Researcher: The target is a nuclear transport factor 2 family protein from Pinirhizobacter soli: MKYLAVAAALLTLSVAHQGQAAESCVTATEHSEVAIQQLEESWSRAYWTGDTAFLQCLYAPKLLSADSRGKLTSKEDDIASSLKNRGKQWTSNQHAYQRTIKIFGNTAVATSFKGDDAHGFRVTDIYEYDGKQWHAIFSQDTKY

The starting antibody Fv is: VH: QVQLVESGPGRVKPSQTLSLTCTVSGDSVSDIEYEWNWIRQPAGKELEWIGRIDSDGSTLYNPSLKSRVTISVDRSKNEFSLTLNSVTAADTAVYFCGRQYNADYFDYWGQGTLVTVSS VL: AIQMTQSPSTLSASVGDRVTITCRASQDIAYLLAWYQQKPGKAPKLLIYDISTLQSGVPTRFSGSGSGTEFTLTISSLQPDDFASYYCQQSLLGDTFGRGTKVEIK

Backbone model:
Amino acid sequence: MKYLAVAAALLTLSVAHQGQAAESCVTATEHSEVAIQQLEESWSRAYWTGDTAFLQCLYAPKLLSADSRGKLTSKEDDIASSLKNRGKQWTSNQHAYQRTIKIFGNTAVATSFKGDDAHGFRVTDIYEYDGKQWHAIFSQDTKY
Amino acid sequence: QVQLVESGPGRVKPSQTLSLTCTVSGDSVSDIEYEWNWIRQPAGKELEWIGRIDSDGSTLYNPSLKSRVTISVDRSKNEFSLTLNSVTAADTAVYFCGRQYNADYFDYWGQGTLVTVSS
Amino acid sequence: AIQMTQSPSTLSASVGDRVTITCRASQDIAYLLAWYQQKPGKAPKLLIYDISTLQSGVPTRFSGSGSGTEFTLTISSLQPDDFASYYCQQSLLGDTFGRGTKVEIK
């Protein structure tokens, strides 16, 4: 979920602070599995380092997340929780592995593992292509 | 059942280093969903968060203590430790270790160990 | 640093009373607010996390509410086991506890 998070975008909007995104924010514009694989790395990096600017761009307003305990969270909740990671270095322990990506029209499904053999979870992420770029609409952690 | 148990000396002399170990059972210090914390409470006073270490070894410390604190993990023993340098009487407290879910809430605590800083 | 202002510091109550404890954060902490109960000589025990989610095994007479910067712990009908100190905690930027509210028998 890393390394394609470089937004070429500038924040040019002068509207209310709440929820406004830059016109030129960029997630992944290519309609391909490689683009989704790179977006998965960018997401993990952004979340686990508290890069809220990228998460604001990545997350669709309708984002729904389910954590490993079954709690449902929204885009705003997940961005707020990422602030707890501000200042952390991005590490290989937070990279996903055994990733599988499938594209069904304008929907992409990515699954992977995080953690080690004894403790971890399967992550399922769903993206939607809006005609211009991919945005995350769903994430679920399943403990194993 | 998850269990956390603090261990270490009950008395430390002023200007010396306080060292504590928390032994974890029922979960792994490498579990990516949790962070491993030290919290202290002087007698009759407020809980004070000292800091935490996550599964990849990244730490976050209370700014008021950061210059004196080190938290580390020993994955082979399933333990994490606190080192607090240059202690004074103000460091006398009950010290707890705690498991924190996703940098959110503390769901398991040790029973606490009293550390007295005195000559 | 985010400060947590908790009130009252001490509260005298009788069994059966409705008890309300308030916690104010110095800035918006989203949903990242928890409540703990602590009895003398014991570790704190988690009651409520994420403002209003009851921890497993906690009696339903405990409830939490609030948003943003203002939060409340309510005990709907105080029981003998509820005489204890109560602490709020924010986890948005590090971890900060309130100073505590001691609930004493009247």

Where do they meet?

Modeller: Numbering each chain sequentially, the site spans the target's helical Asp77, Leu83 and Lys84, strand residues Asp67, Lys71, Lys114 and Phe121, and loop residues Ser68, Arg69, His119 and Lys143. All structures and binding outcomes here are computed, not measured.

Researcher: The first mutant has arginine in place of heavy-chain Tyr101 and glycine in place of light-chain Ser91. In the target, Tyr101 hydrogen-bonds to Asp67 and Ser68 and rests against Arg69, while Ser91 grazes Lys84. Would one anticipate weaker binding than the starting design's?

Modeller: Yes, weaker binding is anticipated, with no reliable pose. Arginine beside the target's Arg69 may be repelled, but either mutation could be responsible.

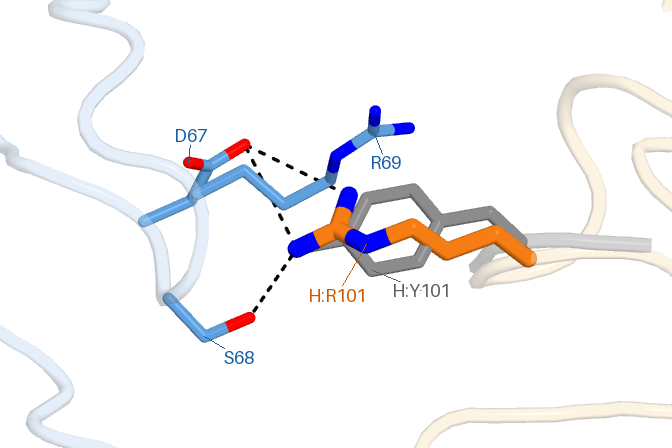
Arginine (orange) in place of heavy-chain Tyr101 (gray), with target Asp67, Ser68 and Arg69 (blue). Only one of the repeated predictions is pictured each time, with dashes for its possible hydrogen bonds; only those that persist from model to model count as bonds in the text.

Researcher: Take arginine in place of heavy-chain Tyr34, which hydrogen-bonds to target Arg69, and asparagine in place of heavy-chain Asp104, which brushes target Lys84. Would you expect the hold to loosen?

Modeller: Yes, it is predicted to loosen, and the placement is uncertain. Positive charge near Arg69 is again a suspect, though not tested alone.

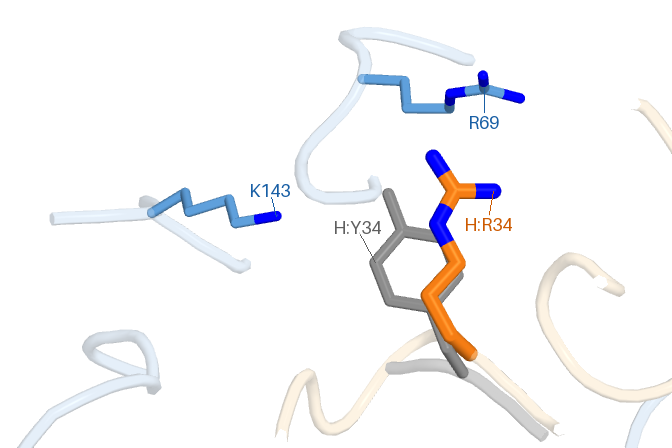
Arginine in place of heavy-chain Tyr34, with target Arg69 and Lys143.

Researcher: Heavy-chain Glu33 hydrogen-bonds to the target's Ser68, lies against Phe121 and forms a salt bridge with Lys143. Light-chain Tyr31 rests on target Asp77 and bonds to its backbone. What's the likely effect of glycine in place of Glu33 and tryptophan in place of Tyr31?

Modeller: Likely a loss in binding. No dependable pose emerges. Glycine cannot make glutamate's side-chain contacts, though tryptophan's bulk may also matter.

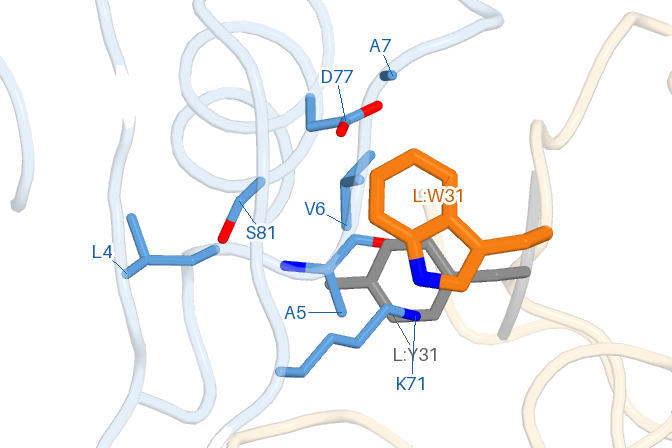
Tryptophan in place of light-chain Tyr31, with target Lys71, Asp77 and Ser81.

Researcher: Up, down or flat for tyrosine in place of heavy-chain Asp27, which only skims target His119?

Modeller: Down, by prediction, with the pose unresolved. So faint a contact doesn't explain the loss.

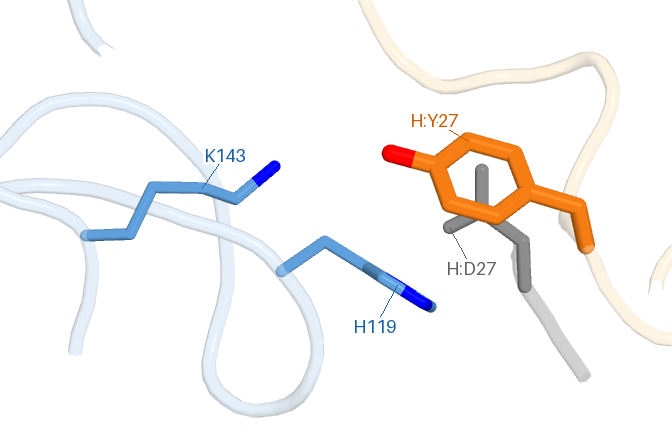
Tyrosine in place of heavy-chain Asp27, with target His119 and Lys143.

Researcher: Describe how a mutant with arginine in place of heavy-chain Asp104, that marginal neighbour of target Lys84, compares with the incumbent.

Modeller: It is predicted to bind more tightly and becomes the incumbent. Arg104 forms a salt bridge with target Asp67, probably because it has both the reach and the opposite charge. That apparently outweighs having target Lys84 nearby and losing two contacts: heavy-chain Tyr105's packing against target Arg69, and light-chain Tyr31's backbone bond to target Asp77.

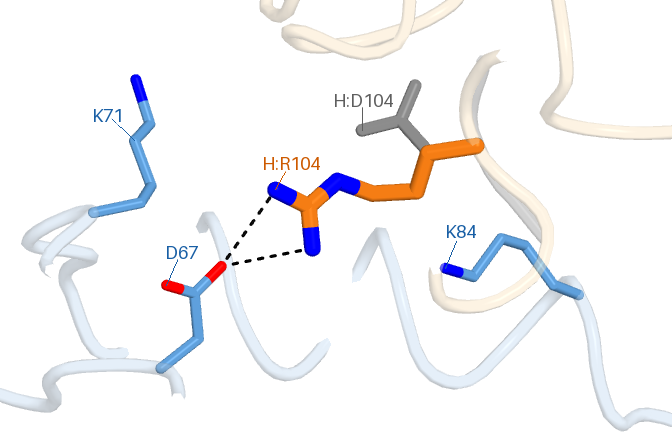
Arginine in place of heavy-chain Asp104, with target Asp67, Lys71 and Lys84.

Researcher: Light-chain Tyr31 now lies against target Lys71 and Asp77. Would one anticipate weaker binding with phenylalanine in place of Tyr31?

Modeller: Yes, weaker binding is anticipated. The Fv adopts a different pose, with the ring against target Glu76 and Ile79. With everything moved, the loss is hard to pin on a contact of the missing hydroxyl.

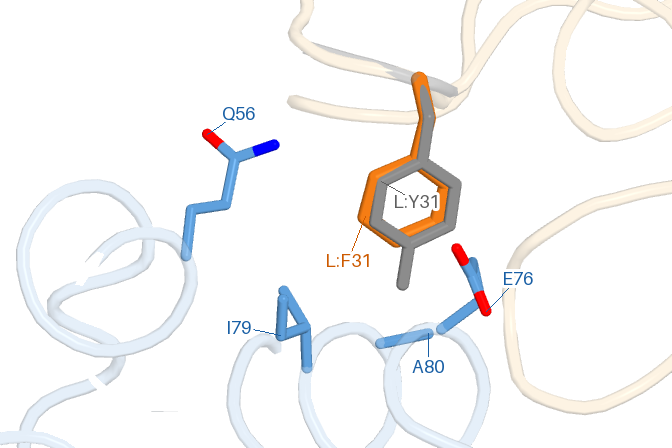
Phenylalanine in place of light-chain Tyr31, the old binder laid onto the new pose, with target Glu76, Ile79 and Ala80.

Researcher: Heavy-chain Asp56 hydrogen-bonds to target Thr91 and Gln94 and touches Asn93; light-chain Ala30 hardly reaches target Ala80. Would you expect phenylalanine in place of Asp56 and arginine in place of Ala30 to loosen the hold?

Modeller: No, the modelled hold tightens, and both are carried forward. The pose shifts. Phe56 sits against the target's Trp48, Asn93 and Gln94, while Arg30 leans on its Glu76 and forms a salt bridge with Asp77. Extra packing or charge pairing on that acidic helix could each explain the gain.

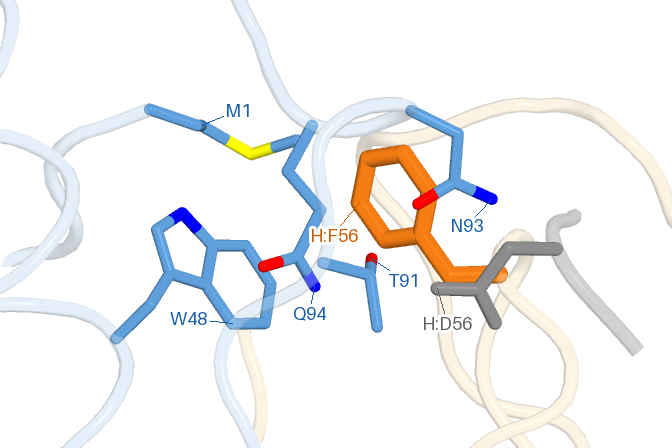
Phenylalanine in place of heavy-chain Asp56, with target Trp48, Thr91, Asn93 and Gln94.

Researcher: Consider three heavy-chain mutations: glutamine in place of Glu33, aspartate in place of Glu35 and arginine in place of Tyr101. Glu33 still engages target Ser68, Phe121 and Lys143, Glu35 has no lasting partner, and Tyr101 contacts target Asp67, Ser68 and Arg69. What's the likely effect?

Modeller: Likely a large loss in binding, with no trustworthy pose. Removing the charge that pairs with Lys143 and adding one that could repel Arg69 are plausible, inseparable causes.

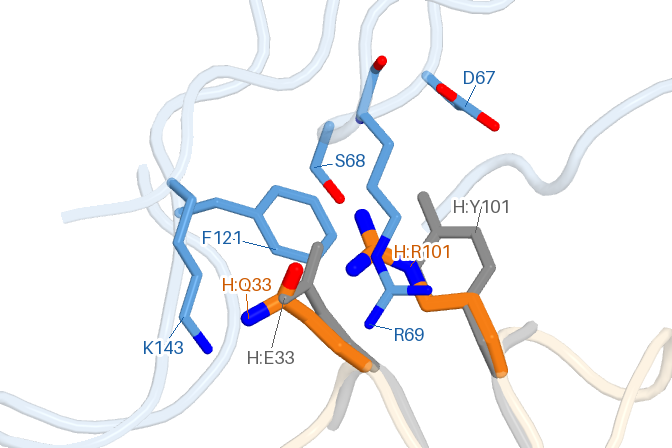
Arginine in place of heavy-chain Tyr101 and glutamine in place of heavy-chain Glu33, laid onto the earlier pose, with target Asp67, Ser68, Arg69, Phe121 and Lys143.

Researcher: Up, down or flat for asparagine in place of heavy-chain Glu33 alone, the partner of target Ser68, Phe121 and Lys143?

Modeller: Sharply down in the prediction, and no pose is convincing. This isolates the position. Asparagine is neutral and shorter, so glutamate's charge, and perhaps its reach, seem necessary.

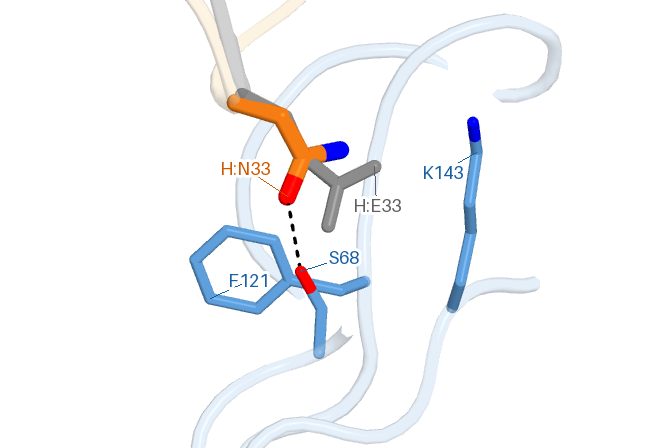
Asparagine in place of heavy-chain Glu33, with target Ser68, Phe121 and Lys143.

Researcher: Heavy-chain Arg99 sits near the like-charged target Arg69. Describe the binding with glutamate in place of Arg99.

Modeller: It is predicted to bind about as the incumbent does, so Arg99 stays. Glu99 finds no consistent partner, although light-chain Arg30 gains packing against target Asp77. The apparent repulsion probably costs little.

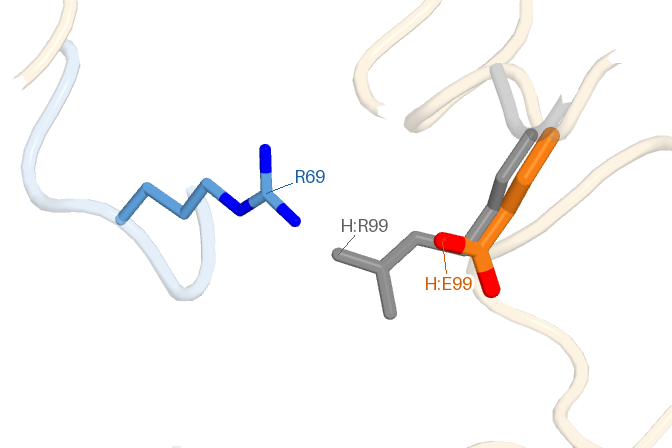
Glutamate in place of heavy-chain Arg99, with target Arg69.

Researcher: Heavy-chain Ile32 nestles against target Lys114, Gly115, Gly120 and Phe121, and its backbone bonds to target Tyr3. Would one anticipate weaker binding with threonine in place of Ile32?

Modeller: Yes, weaker binding is anticipated. Threonine only brushes the patch around Phe121, suggesting that it needs a larger nonpolar side chain.

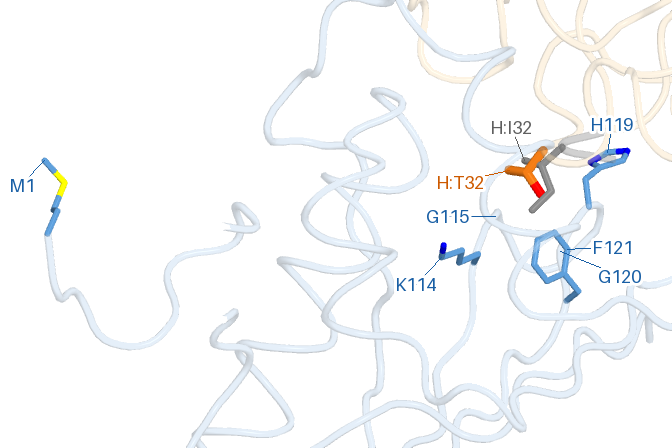
Threonine in place of heavy-chain Ile32, with target Lys114, Gly115, His119, Gly120 and Phe121.

Researcher: Take glutamine in place of heavy-chain Glu33, phenylalanine in place of heavy-chain Asn102 and arginine in place of light-chain Leu32. Glu33 pairs with target Lys143, Asn102 makes a backbone hydrogen bond to target Lys84, and Leu32 grazes that lysine. Would you expect the hold to loosen?

Modeller: Yes, it is predicted to loosen greatly, leaving the placement uncertain. That fits the other Glu33 replacements, though the accompanying mutations may contribute.

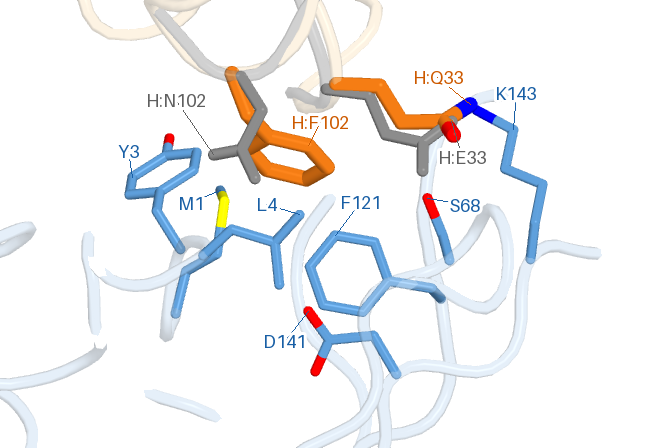
Phenylalanine in place of heavy-chain Asn102 and glutamine in place of heavy-chain Glu33, laid onto the earlier pose, with target Ser68, Phe121, Asp141 and Lys143.

Researcher: What's the likely effect of leucine in place of heavy-chain Tyr34, with phenylalanine in place of both heavy-chain Tyr101 and light-chain Tyr31? In the target, Tyr34 bonds to Arg69, Tyr101 touches Asp67 and bonds to Ser68 and Arg69's backbone, and Tyr31 covers Lys71, Thr73 and Asp77.

Modeller: Likely a gain in binding, and this mutant becomes the incumbent. Leu34 has no regular contact, Phe101 stays against Arg69, and Phe31 keeps the tyrosine's partners. Heavy-chain Glu33 comes near the like-charged target Asp141. These contacts don't explain the gain, and no single mutation earns the credit. Phe31 alone fared worse earlier, so its effect may depend on its surroundings.

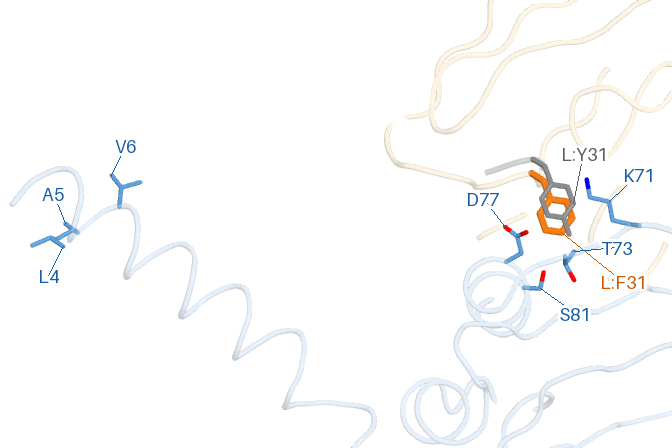
Phenylalanine in place of light-chain Tyr31, with target Lys71, Thr73 and Asp77.

Researcher: Heavy-chain Phe56 now rests on target His95. Up, down or flat for threonine in place of Phe56?

Modeller: Flat, as predicted binding goes, so Phe56 stays. Threonine just skims target Thr91, Asn93 and Gln94, suggesting the ring is dispensable here.

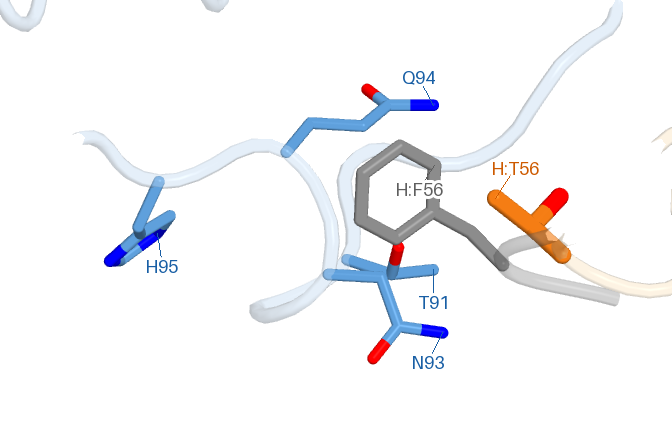
Threonine in place of heavy-chain Phe56, with target Thr91, Asn93, Gln94 and His95.

Researcher: Describe the binding with tyrosine in place of light-chain Arg30, which forms a salt bridge with target Asp77.

Modeller: It is expected to bind much as the incumbent does, so Arg30 stays. Tyrosine lies against target Glu76 and Ala80, and that packing may make up for the lost bridge.

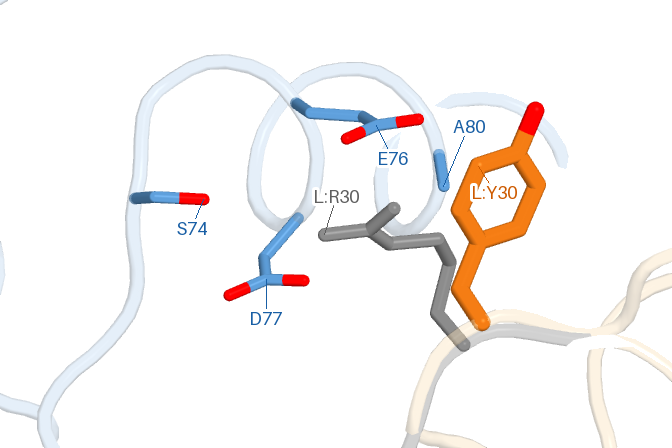
Tyrosine in place of light-chain Arg30, with target Ser74, Glu76, Asp77 and Ala80.

Researcher: Which design is best overall?

Modeller: The one with heavy-chain Leu34, Phe56, Phe101 and Arg104 and light-chain Arg30 and Phe31. Its modelled interface is confident, and it is predicted to bind far better than the start: VH: QVQLVESGPGRVKPSQTLSLTCTVSGDSVSDIELEWNWIRQPAGKELEWIGRIDSFGSTLYNPSLKSRVTISVDRSKNEFSLTLNSVTAADTAVYFCGRQFNARYFDYWGQGTLVTVSS VL: AIQMTQSPSTLSASVGDRVTITCRASQDIRFLLAWYQQKPGKAPKLLIYDISTLQSGVPTRFSGSGSGTEFTLTISSLQPDDFASYYCQQSLLGDTFGRGTKVEIK

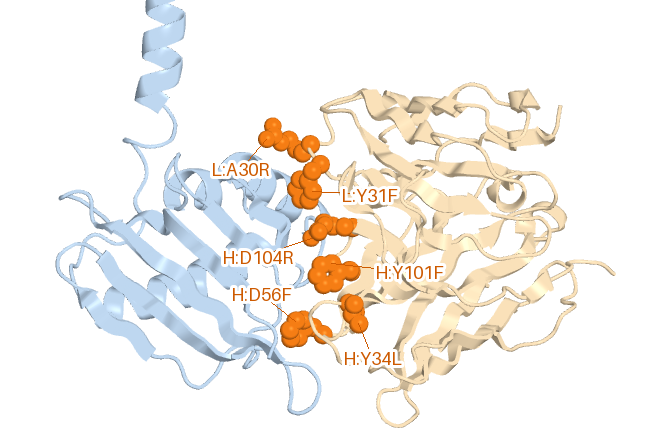
The final complex, target pale blue and binder pale orange, with side chains that differ from the start as orange spheres.

Researcher: What does this target want from a binder?

Modeller: The predictions favor three heavy-chain residues most clearly: Glu33 pairing with target Lys143, Ile32 filling the patch by target Phe121, and Arg104 reaching target Asp67. The target's Arg69 is held by heavy-chain Phe101, Tyr105 and Asp107, though the latter two are never varied. On the light chain, Phe31 covers target Lys71, Thr73 and Asp77, but is favored only alongside other mutations.

There is latitude in the heavy chain for phenylalanine or threonine at 56 and arginine or glutamate at 99, and for arginine or tyrosine at light-chain 30.

The predictions disfavor neutralizing heavy-chain Glu33, a smaller polar residue at heavy-chain 32 and tyrosine at heavy-chain 27. Arginine at heavy-chain 34 or 101, beside the target's Arg69, also looks best avoided, though that evidence comes only from combined mutations.